The target is a toxin from Gammaproteobacteria.

Target sequence: MLEIKIRPLARKDLVEIWRYTAKTWGQPQADLYVTNISTQVSKLADNPTMGRSVDEIFTNCRLYPCGRHILLYQVAHQSLEIVRVLHQSMDVASQPLA

Starting nanobody binder, numbered sequentially rather than by an antibody scheme: QVQLQESGGGLVQPGGSLRLSCAASGSTSSIKPSGWYRQPPGKQREWVATILNWGITVYADSVKGRFAISRDNAKNTVYLQMNDLKPEDTAVYYCNAFSQRGQSWGQGTQVTVSS

Structure prediction before any mutation:
């Protein structure tokens, strides 16, 4: 299992997801949704090739769908780095990376 | 099921600090993000802060920059460091834990900020 690292922009993404979900559906649902994202990240750390390669867009990046969001991540020698957590409707190529 | 015990409340002057603790006991195999809420006198309970996985924290605007939530997984304890306290921070403070059937609450700890 690779070490999990969450980049600053991905941390901000998770905060915004929690706030939106809490405002729309309540804090218990926000806690559950973000916990499910955390579970999927752990699965990726166990099997980092599960996501689709998008090396043609961002060098060494992969995408994995998670609920209504997409995990953008990179695999390093000893770590899995979550670069962004983007809503499924977003244009991935236009997003800034941390 | 998770059982929660808050501590650390008290009477403090404006500008002072307090550190609240919330010890969780019971099953730890499904520990959920933990939060702090407060109920000011005569008002409804309101959200204060939440801590998520990987140390990611979220704060209500009214406390951002003054309060800090943290967690010690070895002790199954969450903390709320409250700095620069104001009279409007006076409330009973509750911690919570997420469970399958919803939120579990502690009994609360009184924080009073008065000159």
């Amino acid at each position: 299992m690779l070490e999990i690292k969450i980049r600053p922009l991905a941390r901000k993404d998770l905060v915004e997801i929690w706030r939106y979900t809490a405002k729309t559906w309540g804090q218990p649902q926000a806690d559950l949704y973000v916990t499910n994202i955390s579970t999927q990240v752990s699965k990726l750390a166990d099997n980092p090739t599960m996501g689709r390669s998008v090396d043609e867009i961002f060098t060494n990046c992969r995408l994995y769908p998670c609920g209504r969001h997409i995990l953008l991540y990179q695999v390093a020698h000893q770590s899995l780095e979550i670069v962004r957590v983007l809503h499924q409707s977003m244009d991935v190529a236009s997003q800034p990376l941390a | 099921q998770v059982q929660l015990q808050e501590s650390g409340g008290g009477l403090v002057q404006p500008g002072g600090s307090l550190r609240l603790s919330c010890a969780a006991s019971g099953s730890t195999s499904s520990i959920k993000p933990s939060g702090w809420y407060r109920q000011p006198p005569g008002k409804q309970r309101e959200w204060v802060a939440t801590i998520l996985n990987w140390g990611i924290t979220v704060y209500a605007d009214s406390v951002k920059g003054r309060f800090a939530i943290s967690r010690d997984n070895a002790k199954n304890t969450v903390y709320l460091q409250m700095n620069d306290l104001k009279p409007e921070d006076t409330a009973v403070y509750y911690c919570n834990a997420f469970s399958q059937r919803g939120q579990s609450w502690g009994q609360g700890t009184q924080v009073t900020v008065s000159s």

Every structure and binding outcome described here is a computational prediction, and none has been measured.

Step 1. Asn53, in the binder's CDR2 loop, rests against target Ser38. What does the mutation Asn53Arg do?

Prediction: Predicted binding is essentially unchanged, so the starting design stays. The arginine still lies against target Ser38 and forms hydrogen bonds to its backbone and to target Ser42. These bonds may only repay the cost of drawing a long, flexible side chain away from water.

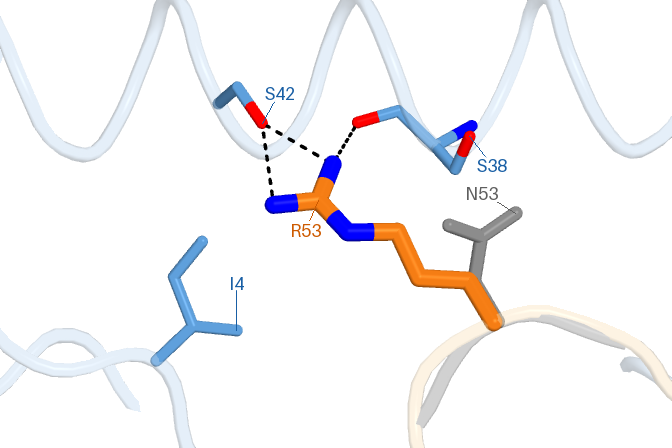
Asn53Arg, with the old side chain in gray, the new one in orange, and target Ile4, Ser38 and Ser42 in blue. These views use one predicted model apiece and draw its polar contacts as dashes; some don't hold up in repeat predictions, and the text doesn't count them.

Step 2. Binder Gly55, also in CDR2, only grazes target Arg11. How does Gly55Asp fare?

Prediction: The mutation improves predicted binding and is carried forward. The aspartate likewise makes only marginal contact with target Arg11, so the contacts do not explain the gain. Attraction between the opposite charges, which needs no direct touch, is one possibility.

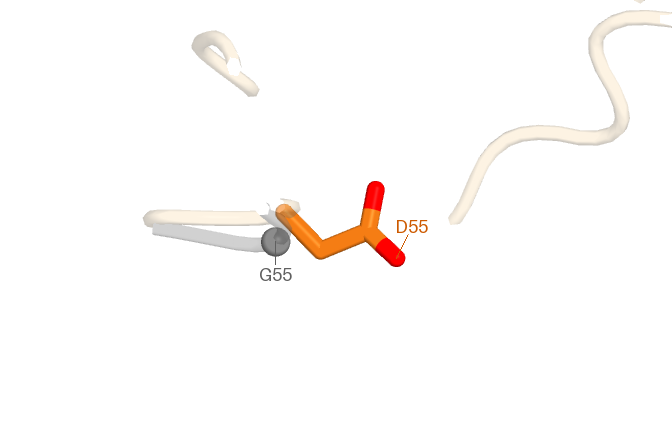
Gly55Asp, with no target residue near enough to be drawn.

Step 3. Val58 in the binder's CDR2 sits against Val15, Trp18 and Arg19 on a target helix. What follows from Val58Met?

Prediction: Predicted binding is greatly reduced, and valine stays. Methionine reaches target Val15 and Trp18 but not Arg19. Binder Tyr59 loses its backbone hydrogen bond to target Arg19, binder Thr50 its contact with target Trp18, and binder Asn53 its hydrogen bond to target Ser38. The longer side chain probably displaces the loop.

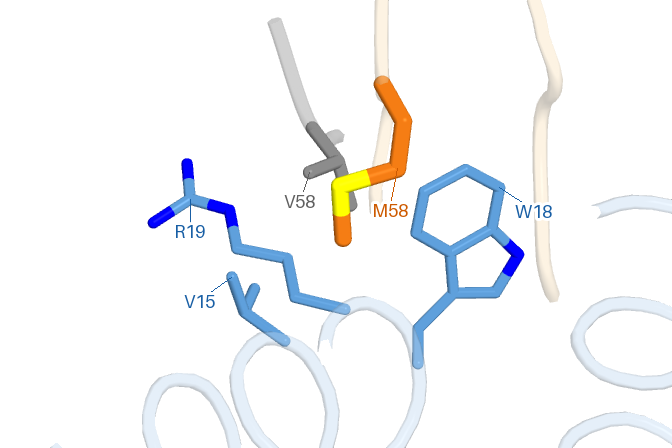
Val58Met beside target Val15, Trp18 and Arg19.

Step 4. In CDR3, binder Phe98 touches target Asp31, Leu32 and Thr35. What happens when Phe98Tyr adds a hydroxyl to the ring?

Prediction: There is little change in predicted binding, and phenylalanine is retained. Tyrosine meets target Pro28 and Asp31, giving up Leu32 and Thr35. Either aromatic ring seems able to cover this helical surface about equally well.

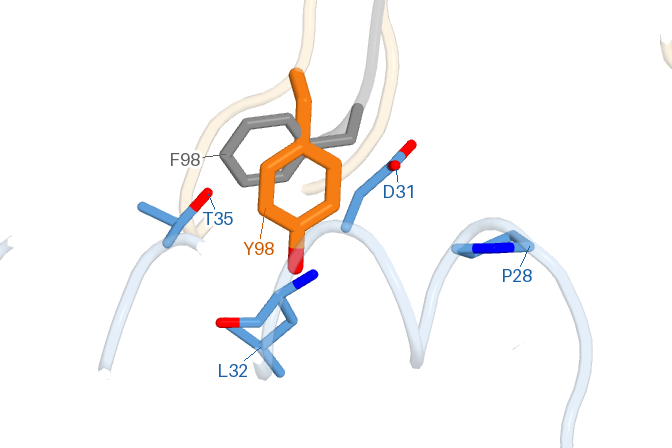
Phe98Tyr with target Pro28, Asp31, Leu32 and Thr35.

Step 5. Leu52 in the binder's CDR2 lies against target Trp18 and Val34. What is the effect of Leu52Pro?

Prediction: This mutation sharply reduces predicted binding and is dropped. Proline touches target Val34 but misses Trp18, and binder Ile56 loses contact with target Arg11. Proline's short ring probably leaves hydrophobic surface uncovered, and its constrained backbone may also distort the loop.

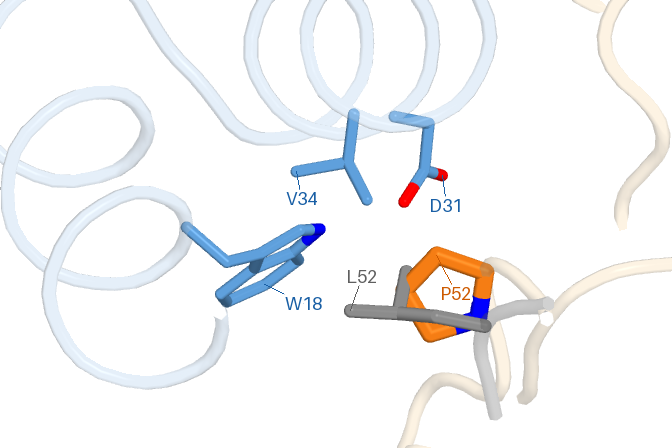
Leu52Pro near target Trp18, Asp31 and Val34.

Step 6. Binder Ile56, in CDR2, contacts target Arg11 and Leu14. How does the design respond to Ile56Lys?

Prediction: Predicted binding is greatly reduced, so isoleucine remains. The complex cannot be modelled with confidence, which leaves the lysine's contacts unknown. A positive charge would plausibly be unwelcome between the target's positive arginine and nonpolar leucine.

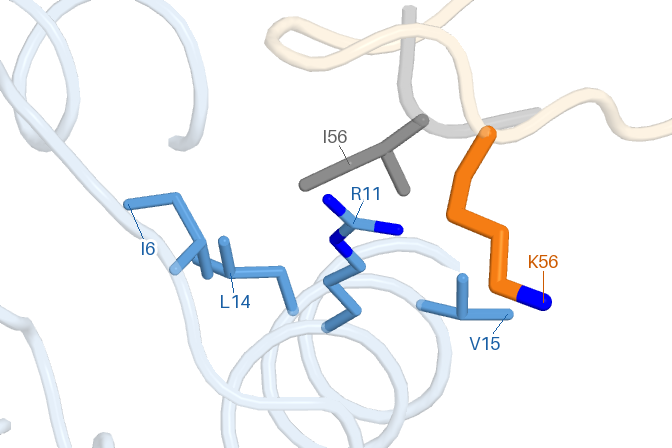
Ile56Lys with target Ile6, Arg11, Leu14 and Val15.

Step 7. Leu52Glu puts an acid in place of the binder's CDR2 leucine, which touches target Trp18 and Val34. What results?

Prediction: The result is a large reduction in predicted binding, and the mutation is discarded. No reliable arrangement of the two proteins emerges. Burying a carboxylate against hydrophobic side chains is a likely cause, perhaps compounded by the nearby negative charge of target Asp31.

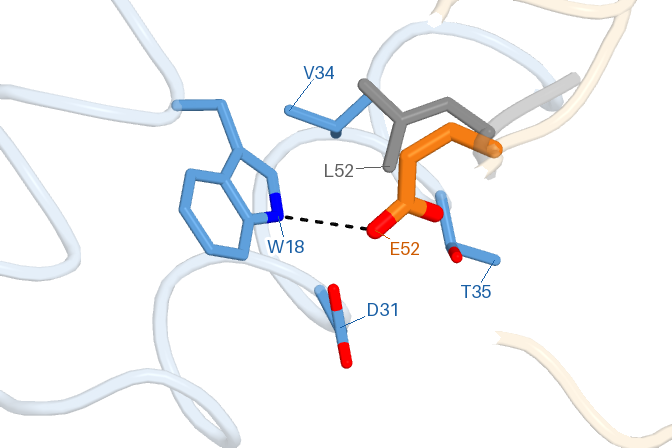
Leu52Glu with target Trp18, Asp31, Val34 and Thr35.

Step 8. At the same binder position, where leucine meets target Trp18 and Val34, what does Leu52Phe do?

Prediction: Predicted binding is reduced, though less than with proline or glutamate, and leucine stays. Phenylalanine keeps both contacts and adds target Leu14, so contacts alone do not explain the loss. The site seems to select for shape as well as hydrophobicity, and a rigid ring may crowd it.

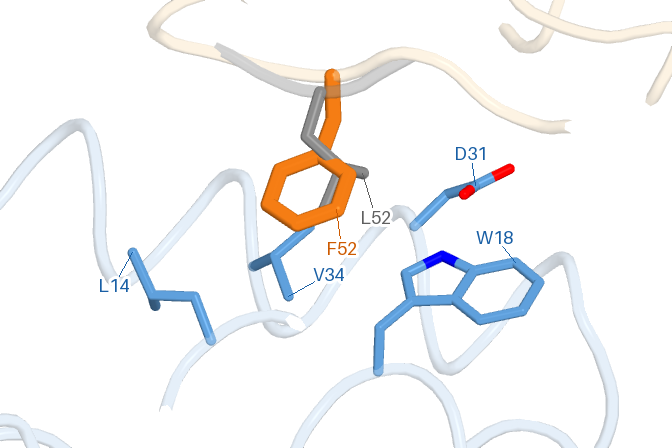
Leu52Phe among target Leu14, Trp18, Asp31 and Val34.

Step 9. Pro33 in the binder's CDR1 has no consistent contact with the target. How does Pro33Val compare with the best design so far?

Prediction: Predicted binding is improved, and Pro33Val joins Gly55Asp. The valine rests on target Asp31. Elsewhere, binder Lys32 now touches target Thr35, and binder framework residue Asp61 forms a salt bridge with target Arg19. Removing the proline may let the loop, and with it the whole binder, settle more snugly.

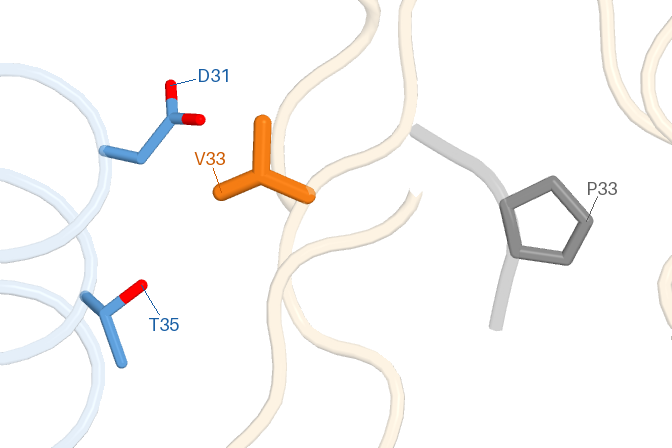
Pro33Val near target Asp31 and Thr35, with the earlier binder superimposed on the new pose.

Step 10. Binder Thr50, in CDR2, leans on target Trp18. What comes of Thr50Ile?

Prediction: Isoleucine improves predicted binding and becomes part of the best design so far. Its partner is still target Trp18. It keeps threonine's branched shape while replacing the hydroxyl with hydrocarbon, which probably suits the broad nonpolar face of the tryptophan better.

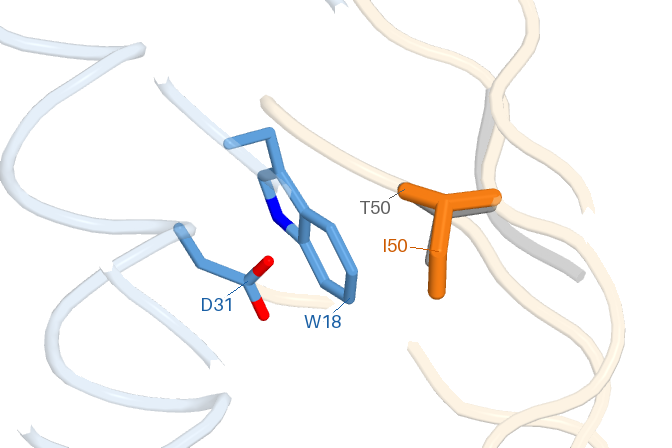
Thr50Ile beside target Trp18 and Asp31.

Step 11. Gln103 in the binder's CDR3 forms a hydrogen bond to target Asp31. What happens with Gln103Tyr?

Prediction: Predicted binding stays about level, and the mutation is not adopted. Tyrosine also hydrogen bonds to target Asp31 and lies against both it and Pro28, while binder framework residue Tyr37 loses contact with target Gln27. The gain and the loss may cancel.

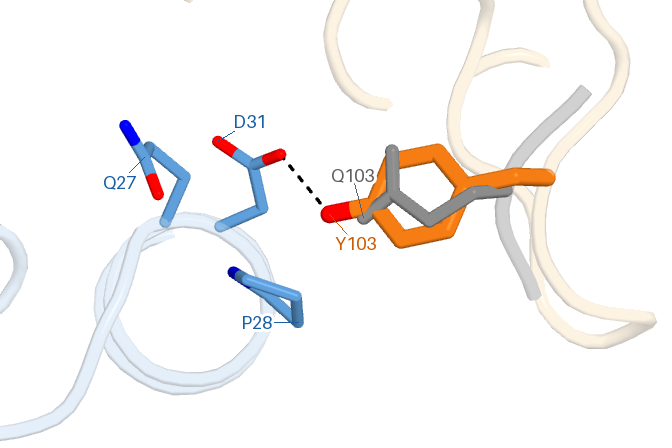
Gln103Tyr with target Gln27, Pro28 and Asp31.

Step 12. Ile56Tyr places an aromatic ring where the binder's CDR2 isoleucine meets target Arg11 and Leu14. How does it fare?

Prediction: Predicted binding is severely reduced, and isoleucine is kept. The modelled complex is too uncertain to assign contacts. Since lysine also does poorly here, the position may need a compact hydrophobic side chain, with little room for anything longer or more polar.

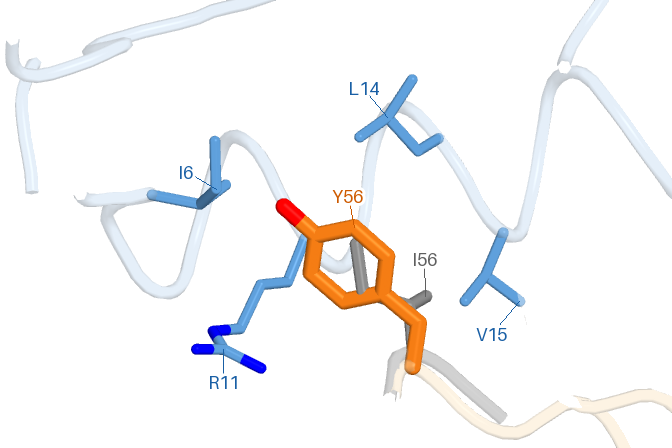
Ile56Tyr with target Ile6, Arg11, Leu14 and Val15.

Step 13. Binder Lys32, in CDR1, touches target Thr35. What is the outcome of Lys32Pro?

Prediction: The swap leaves predicted binding much as it was, so lysine stays. Proline touches target Thr35 too, suggesting that this contact depends on neither the charge nor the length of lysine.

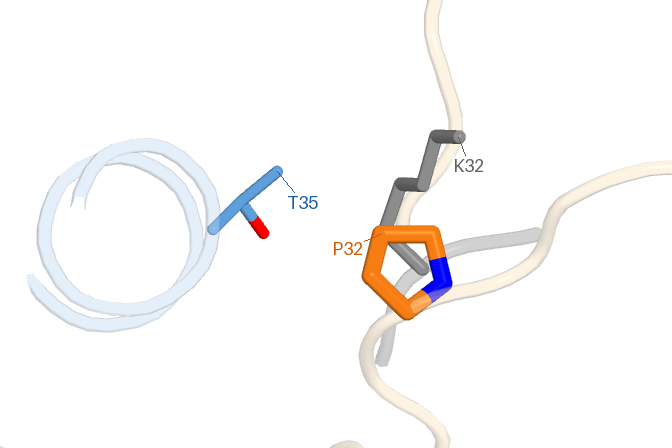
Lys32Pro next to target Thr35.

Step 14. Trp54 in the binder's CDR2 lies against target Ile4, Ile6, Ser38 and Val41, and its backbone hydrogen bonds to target Arg11. What does Trp54Arg do?

Prediction: Predicted binding is greatly reduced, and tryptophan is retained. Arginine finds no stable partner. Binder Asn53 and Ile56 lose contact with target Ser38 and Leu14, respectively, and binder Asp55 loses a backbone hydrogen bond that it now makes to target Arg11 in the best design so far. New contacts from binder Lys32 to target Ser38 and Ser42, and from binder Val33 to target Val34, do not compensate. The tryptophan probably anchors CDR2 in a largely hydrophobic patch between strand and helix.

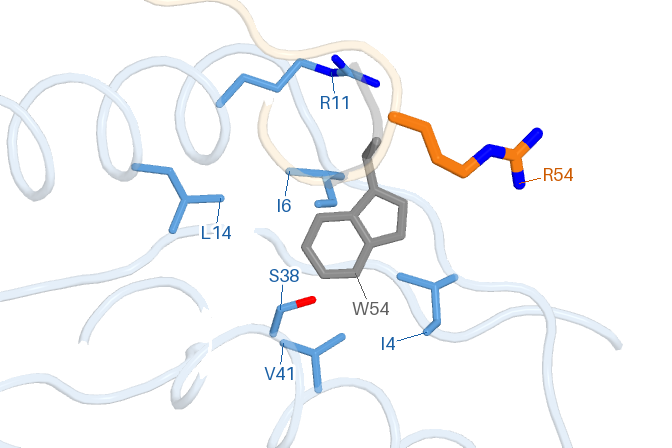
Trp54Arg with target Ile4, Ile6, Arg11, Leu14, Ser38 and Val41.

Step 15. Phe98Lys puts a positive charge where the binder's CDR3 phenylalanine covers target Asp31, Leu32 and Thr35. What follows?

Prediction: Lysine reduces predicted binding and is not kept. It forms a salt bridge with target Asp31 but leaves Leu32 and Thr35. Binder Tyr37 gains a hydrogen bond to target Gln27, while binder Asn53 and Gln103 lose theirs to target Ser38 and Asp31, respectively. The charge pair seems to be worth less than the surface covered by an aromatic ring.

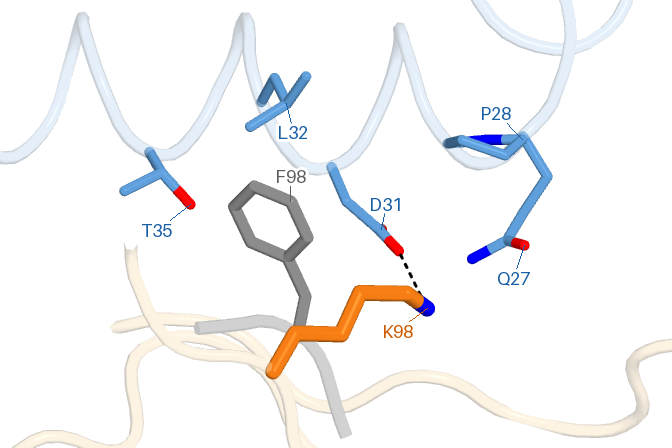
Phe98Lys with target Gln27, Pro28, Asp31, Leu32 and Thr35.

Step 16. Returning to binder Lys32 in CDR1 and its contact with target Thr35, what is the effect of Lys32Arg?

Prediction: No clear change appears in predicted binding, and lysine remains. Arginine rests on target Thr35 just as lysine and proline do, which points to a tolerant position.

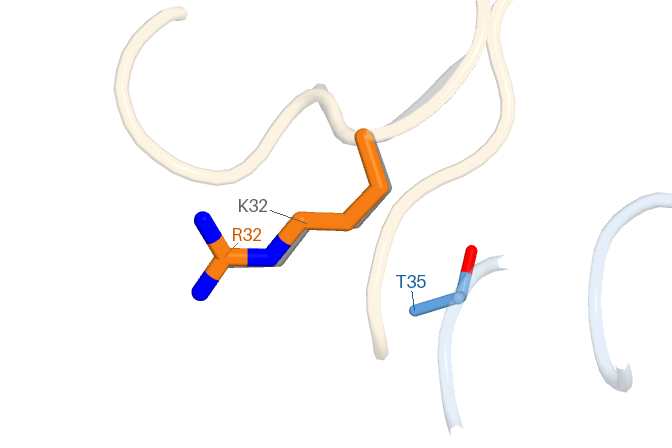
Lys32Arg next to target Thr35.

Step 17. Val58Thr brings a hydroxyl to the binder's CDR2, where valine contacts target Val15, Trp18 and Arg19. How does the design respond?

Prediction: Predicted binding is about the same, so valine is kept. Threonine touches target Val15 and hydrogen bonds to Arg19 but no longer meets Trp18, and binder Ile56 loses contact with target Leu14. The new bond may offset the lost packing. Set beside methionine, this suggests that a small, branched shape matters more here than being strictly nonpolar.

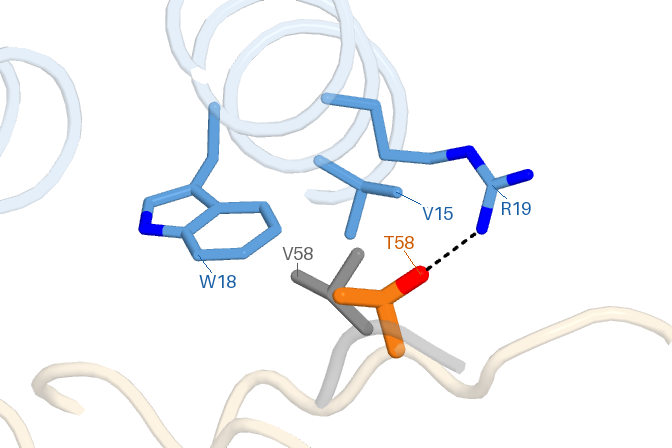
Val58Thr beside target Val15, Trp18 and Arg19.

Step 18. Gln103Arg replaces the binder's CDR3 glutamine, which hydrogen bonds to target Asp31. What results?

Prediction: Predicted binding is effectively unchanged, and glutamine stays. Arginine lies against target Pro28 and forms a salt bridge with Asp31. Glutamine, tyrosine and arginine all offer that aspartate a polar partner, and a full charge may add little once the cost of shedding water is paid.

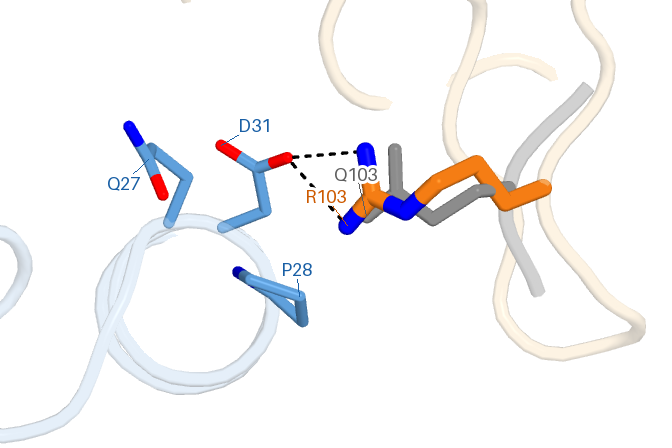
Gln103Arg with target Gln27, Pro28 and Asp31.

The best design overall carries Pro33Val, Thr50Ile and Gly55Asp. Its predicted binding is greatly improved over the starting design, and its interface is modelled with confidence.

Final sequence: QVQLQESGGGLVQPGGSLRLSCAASGSTSSIKVSGWYRQPPGKQREWVAIILNWDITVYADSVKGRFAISRDNAKNTVYLQMNDLKPEDTAVYYCNAFSQRGQSWGQGTQVTVSS

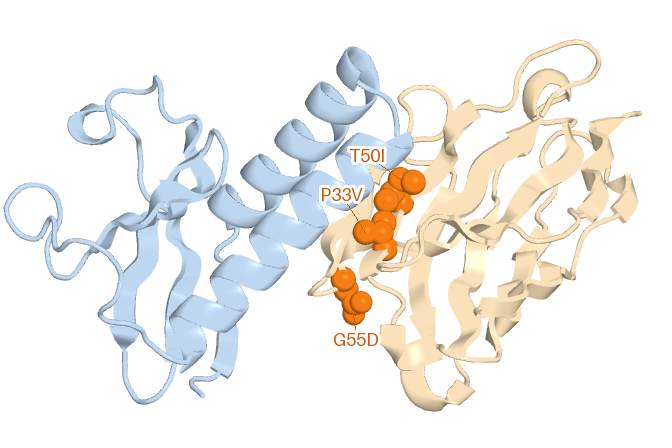
The whole final complex, with the target in pale blue, the binder in pale orange, and the side chains from Pro33Val, Thr50Ile and Gly55Asp as orange spheres.

Against this target, the predictions favor a closely fitted, hydrophobic CDR2. Binder Trp54 supplies a large ring for the patch around target Ile4, Ile6 and Val41. Medium aliphatic side chains suit binder positions 50, 52 and 56, facing target Trp18, Val34 and Leu14, respectively. Binder position 58 needs a small branched residue, valine or threonine, beside target Val15 and Arg19.

Around this core, the predictions favor valine over proline at binder position 33, aspartate over glycine at 55, and an aromatic ring at 98 near target Asp31. Polar contacts complete the modelled interface: the backbones of binder Trp54 and Asp55 bond to target Arg11, binder Tyr59 and Asp61 engage target Arg19, and binder Gln103 bonds to target Asp31. Binder positions 32, 53 and 103 accept the alternatives tried without clear benefit.

The predictions disfavor charged replacements at binder positions 52, 54, 56 and 98, proline at 52, and larger side chains at 52, 56 and 58. They favor preserving the shape of the hydrophobic fit over adding a hydrogen bond or salt bridge at its expense.